Client: The target is a universal stress protein from Lactobacillales: MPQEYQRVLVAIDGSKESDLAFKKAVQVAKRNKAALISLHVINDSDSVFSYGYAGIDLNQLIANETKESKEKLDTLLLYAKEQGVDSVQSIIEFGNPKKLIAKTIPEKEKIDLIIVGATGLNAIERVLVGSVASYVITHAACDVLVVRDEISE

The starting design is a 66-residue minibinder: ENLYGKIFERGDMSIVFVYRRGQYYLTLFDGNEPVQVVRLPDDMTDDEILRLIDRLFEEQERRRAQ

A model of the two together, with the target as the first chain:
Amino acid sequence: MPQEYQRVLVAIDGSKESDLAFKKAVQVAKRNKAALISLHVINDSDSVFSYGYAGIDLNQLIANETKESKEKLDTLLLYAKEQGVDSVQSIIEFGNPKKLIAKTIPEKEKIDLIIVGATGLNAIERVLVGSVASYVITHAACDVLVVRDEISE
Amino acid sequence: ENLYGKIFERGDMSIVFVYRRGQYYLTLFDGNEPVQVVRLPDDMTDDEILRLIDRLFEEQERRRAQ
């Protein structure tokens, strides 16, 4: 019999709630014996440089931004392995997190569950659900699990 | 088997996939330092990708020896 979920996507942005989302995703993947895909999005809108700007080439931009993402990724993959989840795929992607998490990656990777933190790095005060999570809930074609910090203020 | 999202390793070198604006890239790390980025053509087969990965590792080994 197939598992309820077979391919799970978790979105990572370095925030506390995305770390909690990752840990939840590991447990969900473990229970379902599902493939886990970890997506780290490098948001282009926060960069002071764009492709071809001021002598910075695309390859150097990719190399510099990927280094930090890979260090985070290595840490998360170690955690997953320690929990007994060995089949974790990891995607580092530049772009708009809303569309990538809700549409682009789920379609490409045949995702049947998306897991996100309720808020991200740019959360304002006591926002219960951030703009990325709101967009994903509204636009995803599959089930979405929104993970909150246990301590609500 | 899904190659995208795997980390390939050879000794203290590794290759990761990076996706940007509809295109995949391979980023080669020597230890913790990124030393090469190569755009992955859209229509490569898995076998062609694996051969490219092997070539990138071999070329970096040769550069280290120089």

What is the site like?

Consultant: It spans target helices bearing Ile62, Ala63, Thr66, Lys67 and Lys70, a strand from Gln89 to Phe94, and Asp44 in a loop. All structures and outcomes here are computed predictions about the interface, not measurements.

Client: What comes of giving the binder lysine in place of Arg21, lysine in place of Phe29 and glutamate in place of Asn32?

Consultant: This mutant is disfavored by the calculation. Positions 21 and 32 lie in loops, and 29 in the third strand. Neither the start nor the mutant is placed reliably on the target, so contacts offer no explanation.

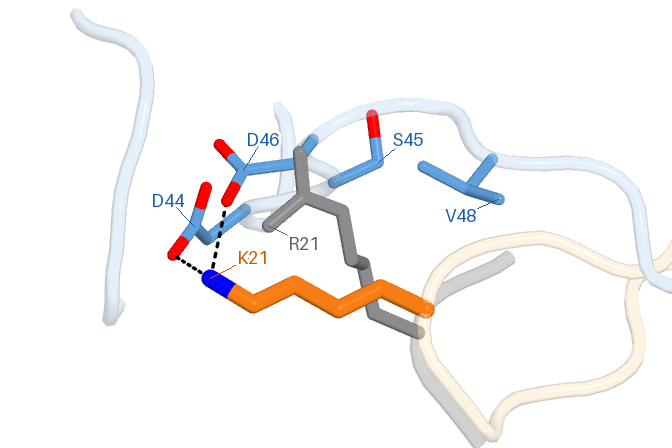
Lysine in place of Arg21 near target Asp44 and Asp46, with the old binder overlaid on the new pose, the old side chain gray, the new orange and target residues blue. These views use one predicted model apiece and draw its polar contacts as dashes; the text goes by what most predictions agree on, which may be fewer bonds.

Client: And tyrosine in place of Val37?

Consultant: The calculation disfavors it. With this larger side chain on the fourth strand, the binder's position remains too uncertain to interpret.

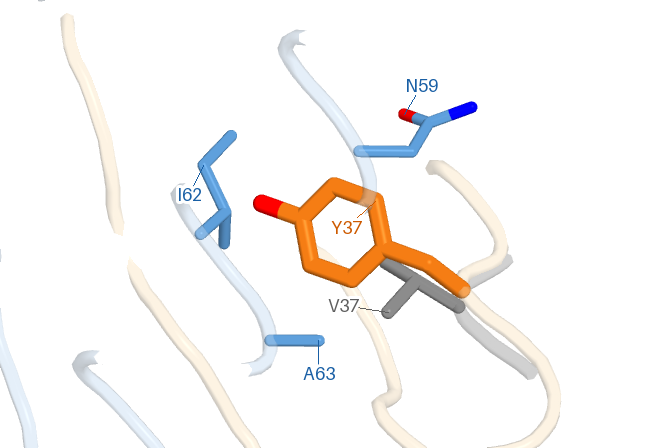
Tyrosine in place of Val37, with target Asn59, Ile62 and Ala63.

Client: What about glutamine in place of Pro34?

Consultant: Also disfavored, so the start remains the working design. A flexible, polar residue replaces a rigid one in the fourth strand, again without a trustworthy pose.

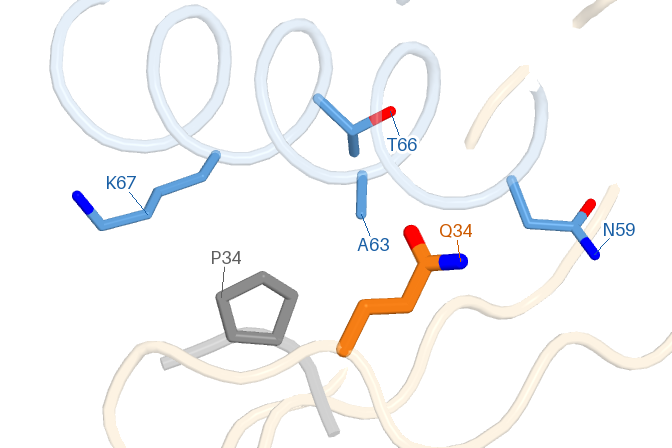
Glutamine in place of Pro34, near target Ala63, Thr66 and Lys67.

Client: How does valine in place of Thr27 fare?

Consultant: It is favored by the calculation and becomes the working design. The binder now has a credible pose, with its third-strand Val27 against target Thr66. Exchanging a hydroxyl for a methyl preserves the shape and probably makes the side chain easier to bury.

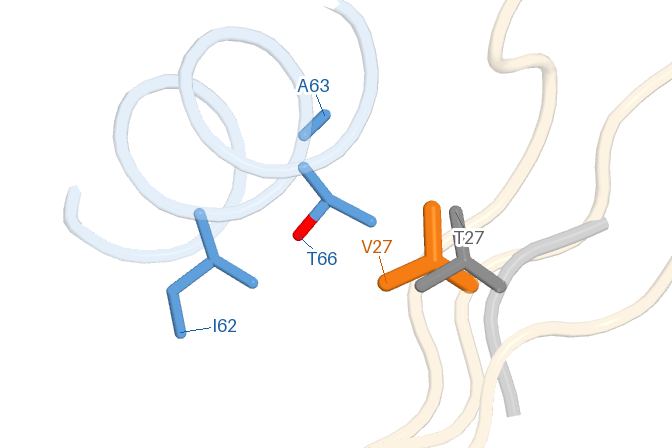
Valine in place of Thr27, beside target Ile62, Ala63 and Thr66.

Client: What does isoleucine in place of Phe29 do?

Consultant: The calculation strongly disfavors it. The binder's phenylalanine rests against target Thr66, Lys67 and Lys70, whereas isoleucine leaves the pose uncertain. A broad ring may cover the lysines' hydrocarbon stems better than a branched chain.

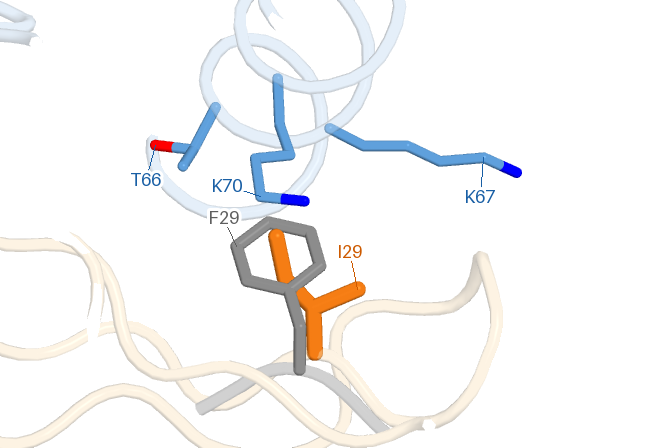
Isoleucine in place of Phe29, with target Thr66, Lys67 and Lys70.

Client: And asparagine in place of Phe29?

Consultant: This too is heavily disfavored. The ring's packing again gives way to an unreliable pose. Since hydrophobic and polar replacements both suffer, its size and flatness seem to matter.

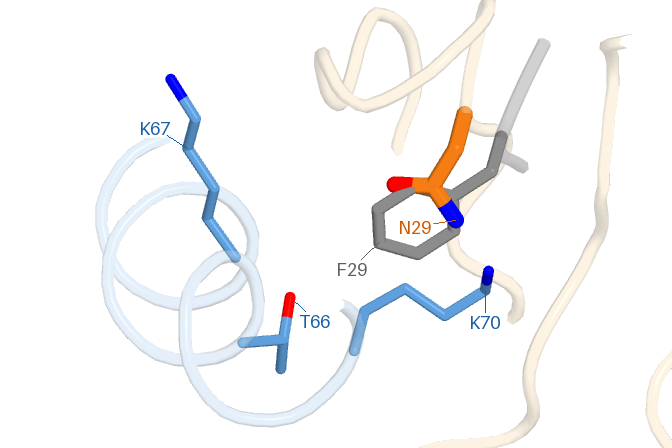
Asparagine in place of Phe29, with target Thr66, Lys67 and Lys70.

Client: What happens with serine in place of Glu1?

Consultant: It is strongly favored by the calculation and joins the working design. Neither residue, at the binder's looped tip, holds a lasting target contact. Elsewhere, binder Val37 gains packing against target Ile62, while binder Val27 loses target Thr66. Removing a negative charge might help, but the contacts don't explain so large an effect.

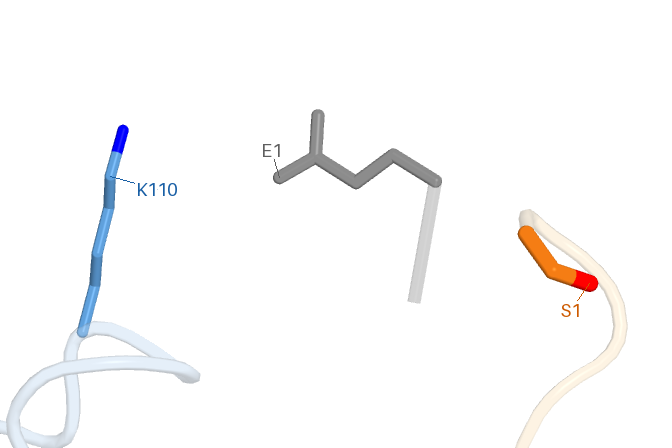
Serine in place of Glu1, with target Lys110.

Client: How about lysine in place of Arg20?

Consultant: That mutant is disfavored. Both residues pack from a binder loop onto target Leu58, Ile62 and Phe94, and lysine adds a salt bridge to target Asp44. The contacts leave the setback unexplained.

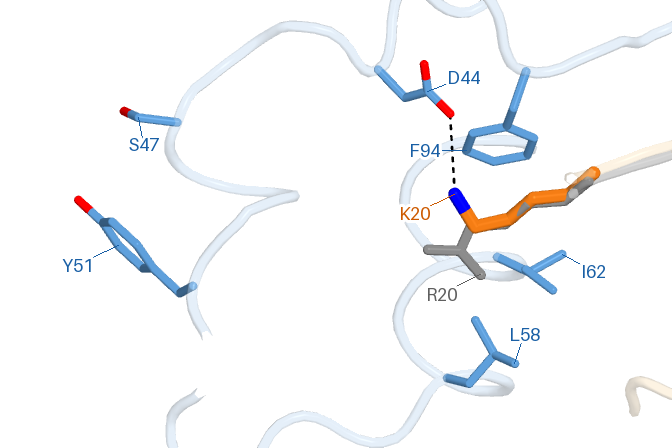
Lysine in place of Arg20, among target Asp44, Leu58, Ile62 and Phe94.

Client: And tyrosine in place of Phe17?

Consultant: The calculation disfavors the added hydroxyl. The second-strand phenylalanine grazes target Ile92, while tyrosine has no consistent partner. Backbone hydrogen bonds also move: binder Tyr4 switches from target Gln89 to Lys108, and binder Gly5 from target Ser90 to Ile92. The cost may therefore be indirect.

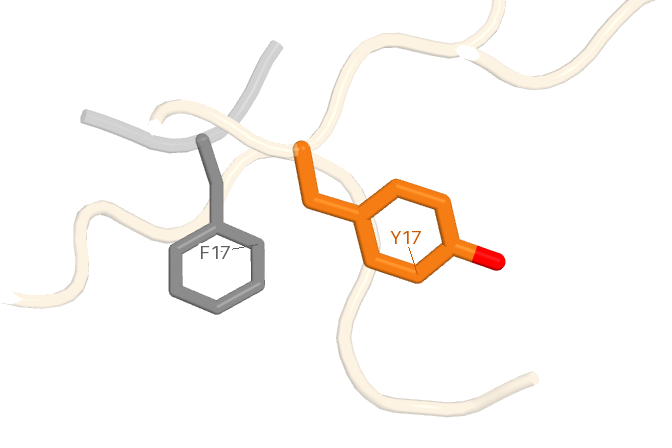
Tyrosine in place of Phe17, with no target residue near enough to draw.

Client: What follows from valine in place of Tyr4?

Consultant: It is favored, and the working design takes it up. In this loop, tyrosine packs against target Ile91 and hydrogen-bonds to target Glu93 and, through its backbone, Gln89. Valine only brushes target Glu93 and Lys108. However, binder Gly5 shifts its backbone pairing from target Ser90 to Ile92, binder Lys6 gains a salt bridge with target Glu109, and binder Ile7 trades target Leu73 for Ile92. The smaller residue may let the first strand settle better, though the Gly5 shift also occurs in the disfavored Tyr17 mutant.

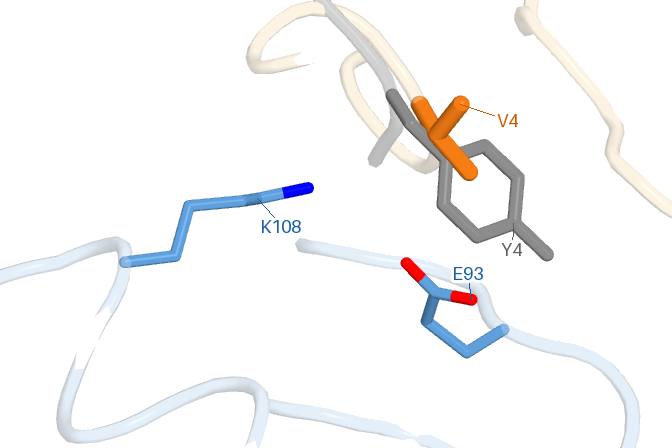
Valine in place of Tyr4 near target Glu93 and Lys108, with the old binder overlaid on the new pose.

Client: What about tyrosine in place of Ile7?

Consultant: The calculation disfavors it by a wide margin. Like isoleucine, it reaches from the first strand to target Ser90 and Ile92, and it adds target Lys70. But binder Ser14 loses its hydrogen bond to that lysine, so the ring may be crowding the area. Relief of a like-charge pairing between binder Glu9 and target Asp74 apparently doesn't compensate.

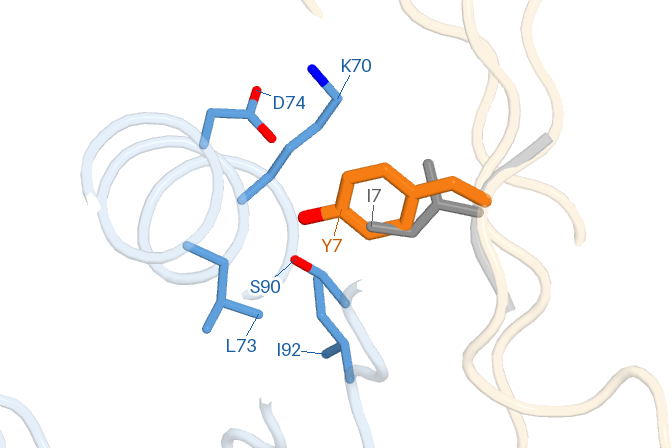
Tyrosine in place of Ile7, near target Lys70, Asp74, Ser90 and Ile92.

Client: Suppose we combine histidine in place of Val16, tyrosine in place of Glu33 and serine in place of Val37?

Consultant: Together they are strongly disfavored. In the second strand, valine's packing against target Thr66 and Ile92 becomes histidine's against target Lys70. The fourth strand loses Glu33's salt bridge to target Lys67 and Val37's contact with target Asn59. The binder also shifts, undoing the first-strand gains that accompany its Val4. No single edit can be blamed.

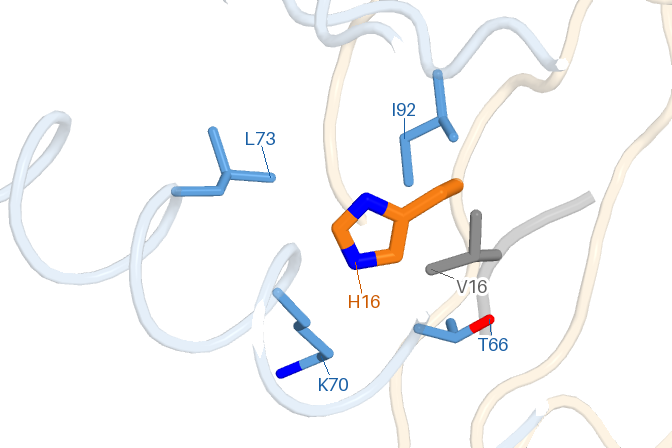
Histidine in place of Val16, with target Thr66, Lys70, Leu73 and Ile92.

Client: And proline in place of Arg20, methionine in place of Arg21 and lysine in place of Asn32?

Consultant: The calculation favors this set of loop edits, and all enter the working design. Proline gives up arginine's salt bridges with target Asp44 and Glu65 but still lies against target Ile62 and Phe94. Where binder Arg21 meets target Tyr51, methionine nestles against target Asp44, Phe49 and Leu58, with a backbone hydrogen bond to that aspartate. Binder position 32 skims target Lys67 and Glu71 either way, and binder Val27 gains target Ala63. Nonpolar side chains plausibly suit the largely hydrophobic patch facing positions 20 and 21, but credit belongs to the set.

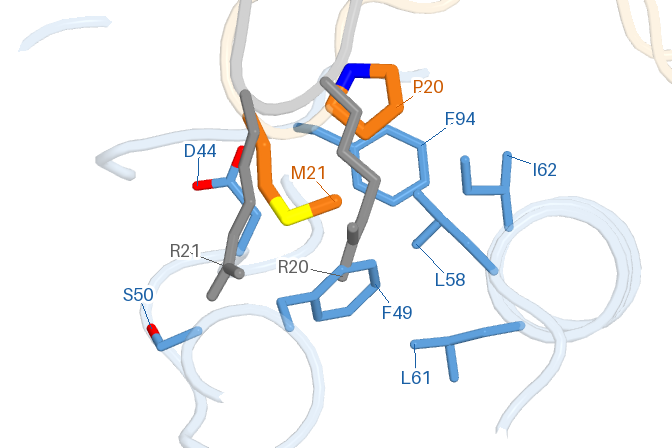
Proline in place of Arg20 and methionine in place of Arg21, among target Asp44, Phe49, Leu58, Ile62 and Phe94.

Client: How does asparagine in place of Pro20 compare?

Consultant: It is sharply disfavored by the calculation. Asparagine keeps target Phe94 and hydrogen-bonds to target Asp44, but loses target Ile62. Binder Met21 also lets go of target Asp44 and Leu58, suggesting that proline's rigidity helps position its neighbor.

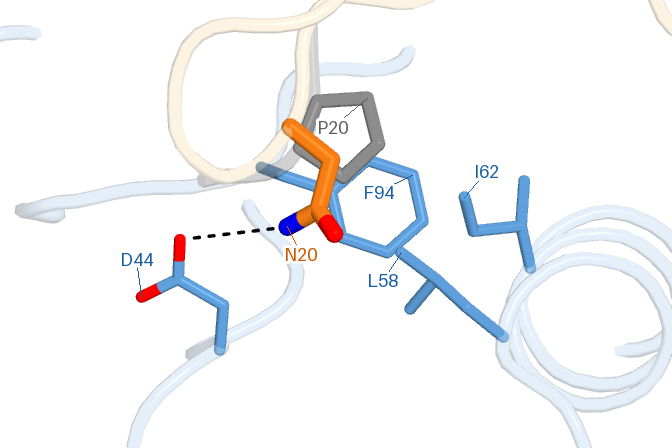
Asparagine in place of Pro20, with target Asp44, Leu58, Ile62 and Phe94.

Client: What about glutamate in place of Phe17?

Consultant: The calculation disfavors it. The ring's faint contact with target Ile92 disappears, as does binder Ile7's packing there. With tyrosine also disfavored, phenylalanine may mainly support the binder's own fold.

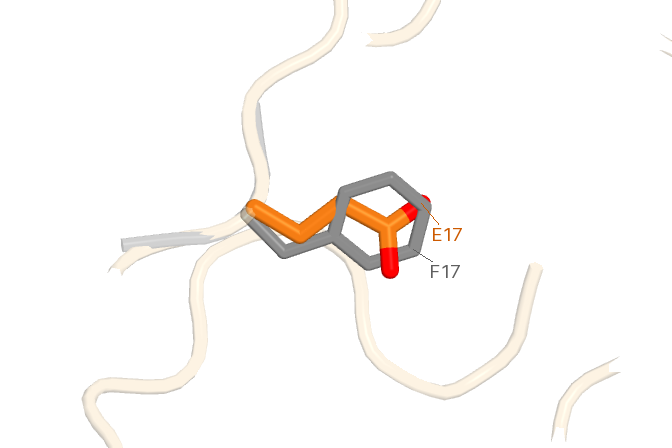
Glutamate in place of Phe17, with no target residue close enough to show.

Client: And serine in place of Val37, alone?

Consultant: On its own, it is disfavored. Valine sits against target Asn59, while serine makes only glancing contact with target Asn59 and Ala63, probably being too small and polar to fill the space.

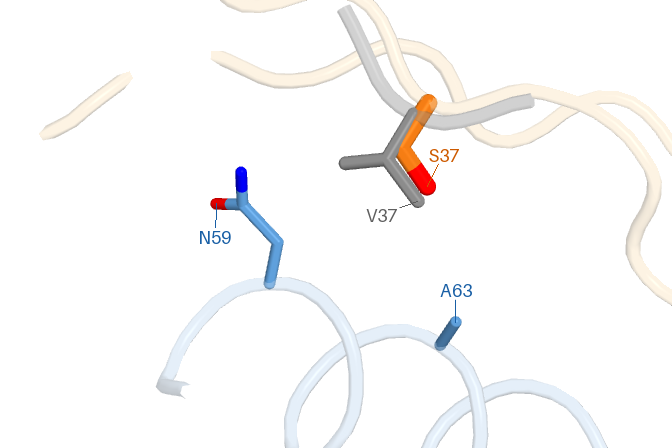
Serine in place of Val37, near target Asn59 and Ala63.

Client: Which design comes out best overall?

Consultant: The one carrying Ser1, Val4, Pro20, Met21, Val27 and Lys32. It is strongly favored over the start, with a confidently predicted interface. Its sequence is: SNLVGKIFERGDMSIVFVYPMGQYYLVLFDGKEPVQVVRLPDDMTDDEILRLIDRLFEEQERRRAQ

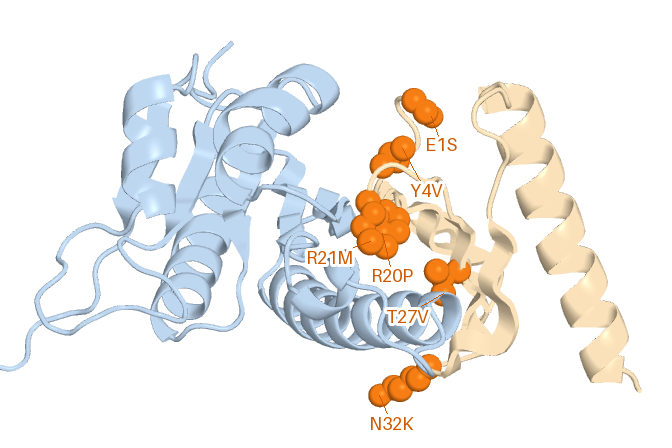
The whole final complex, with the target pale blue, the binder pale orange and side chains that differ from the start as orange spheres.

Client: So what does this target want from a binder?

Consultant: The predictions favor backbone pairing between binder Gly5 and target Ile92, with a compact residue at binder position 4. Across the binder's sheet, they favor modest nonpolar side chains: Ile7 and Val16 against target Ile92, Val27 against target Ala63 and Thr66, Pro34 against target Ala63 and Lys67, and Val37 against target Asn59. Binder Phe29 supplies a ring over target Thr66, Lys67 and Lys70. In the binder's loop, rigid Pro20 and flexible Met21 cover target Phe49, Leu58, Ile62 and Phe94. Modelled salt bridges join binder Lys6 to target Glu109 and binder Glu33 to target Lys67, though neither is tested alone.

On the binder, the predictions argue against removing the ring at 29, putting a bulky aromatic at 7, or adding polarity at 17, 20, 27 or 37. An extra hydrogen bond or salt bridge is no guarantee of a more favored design.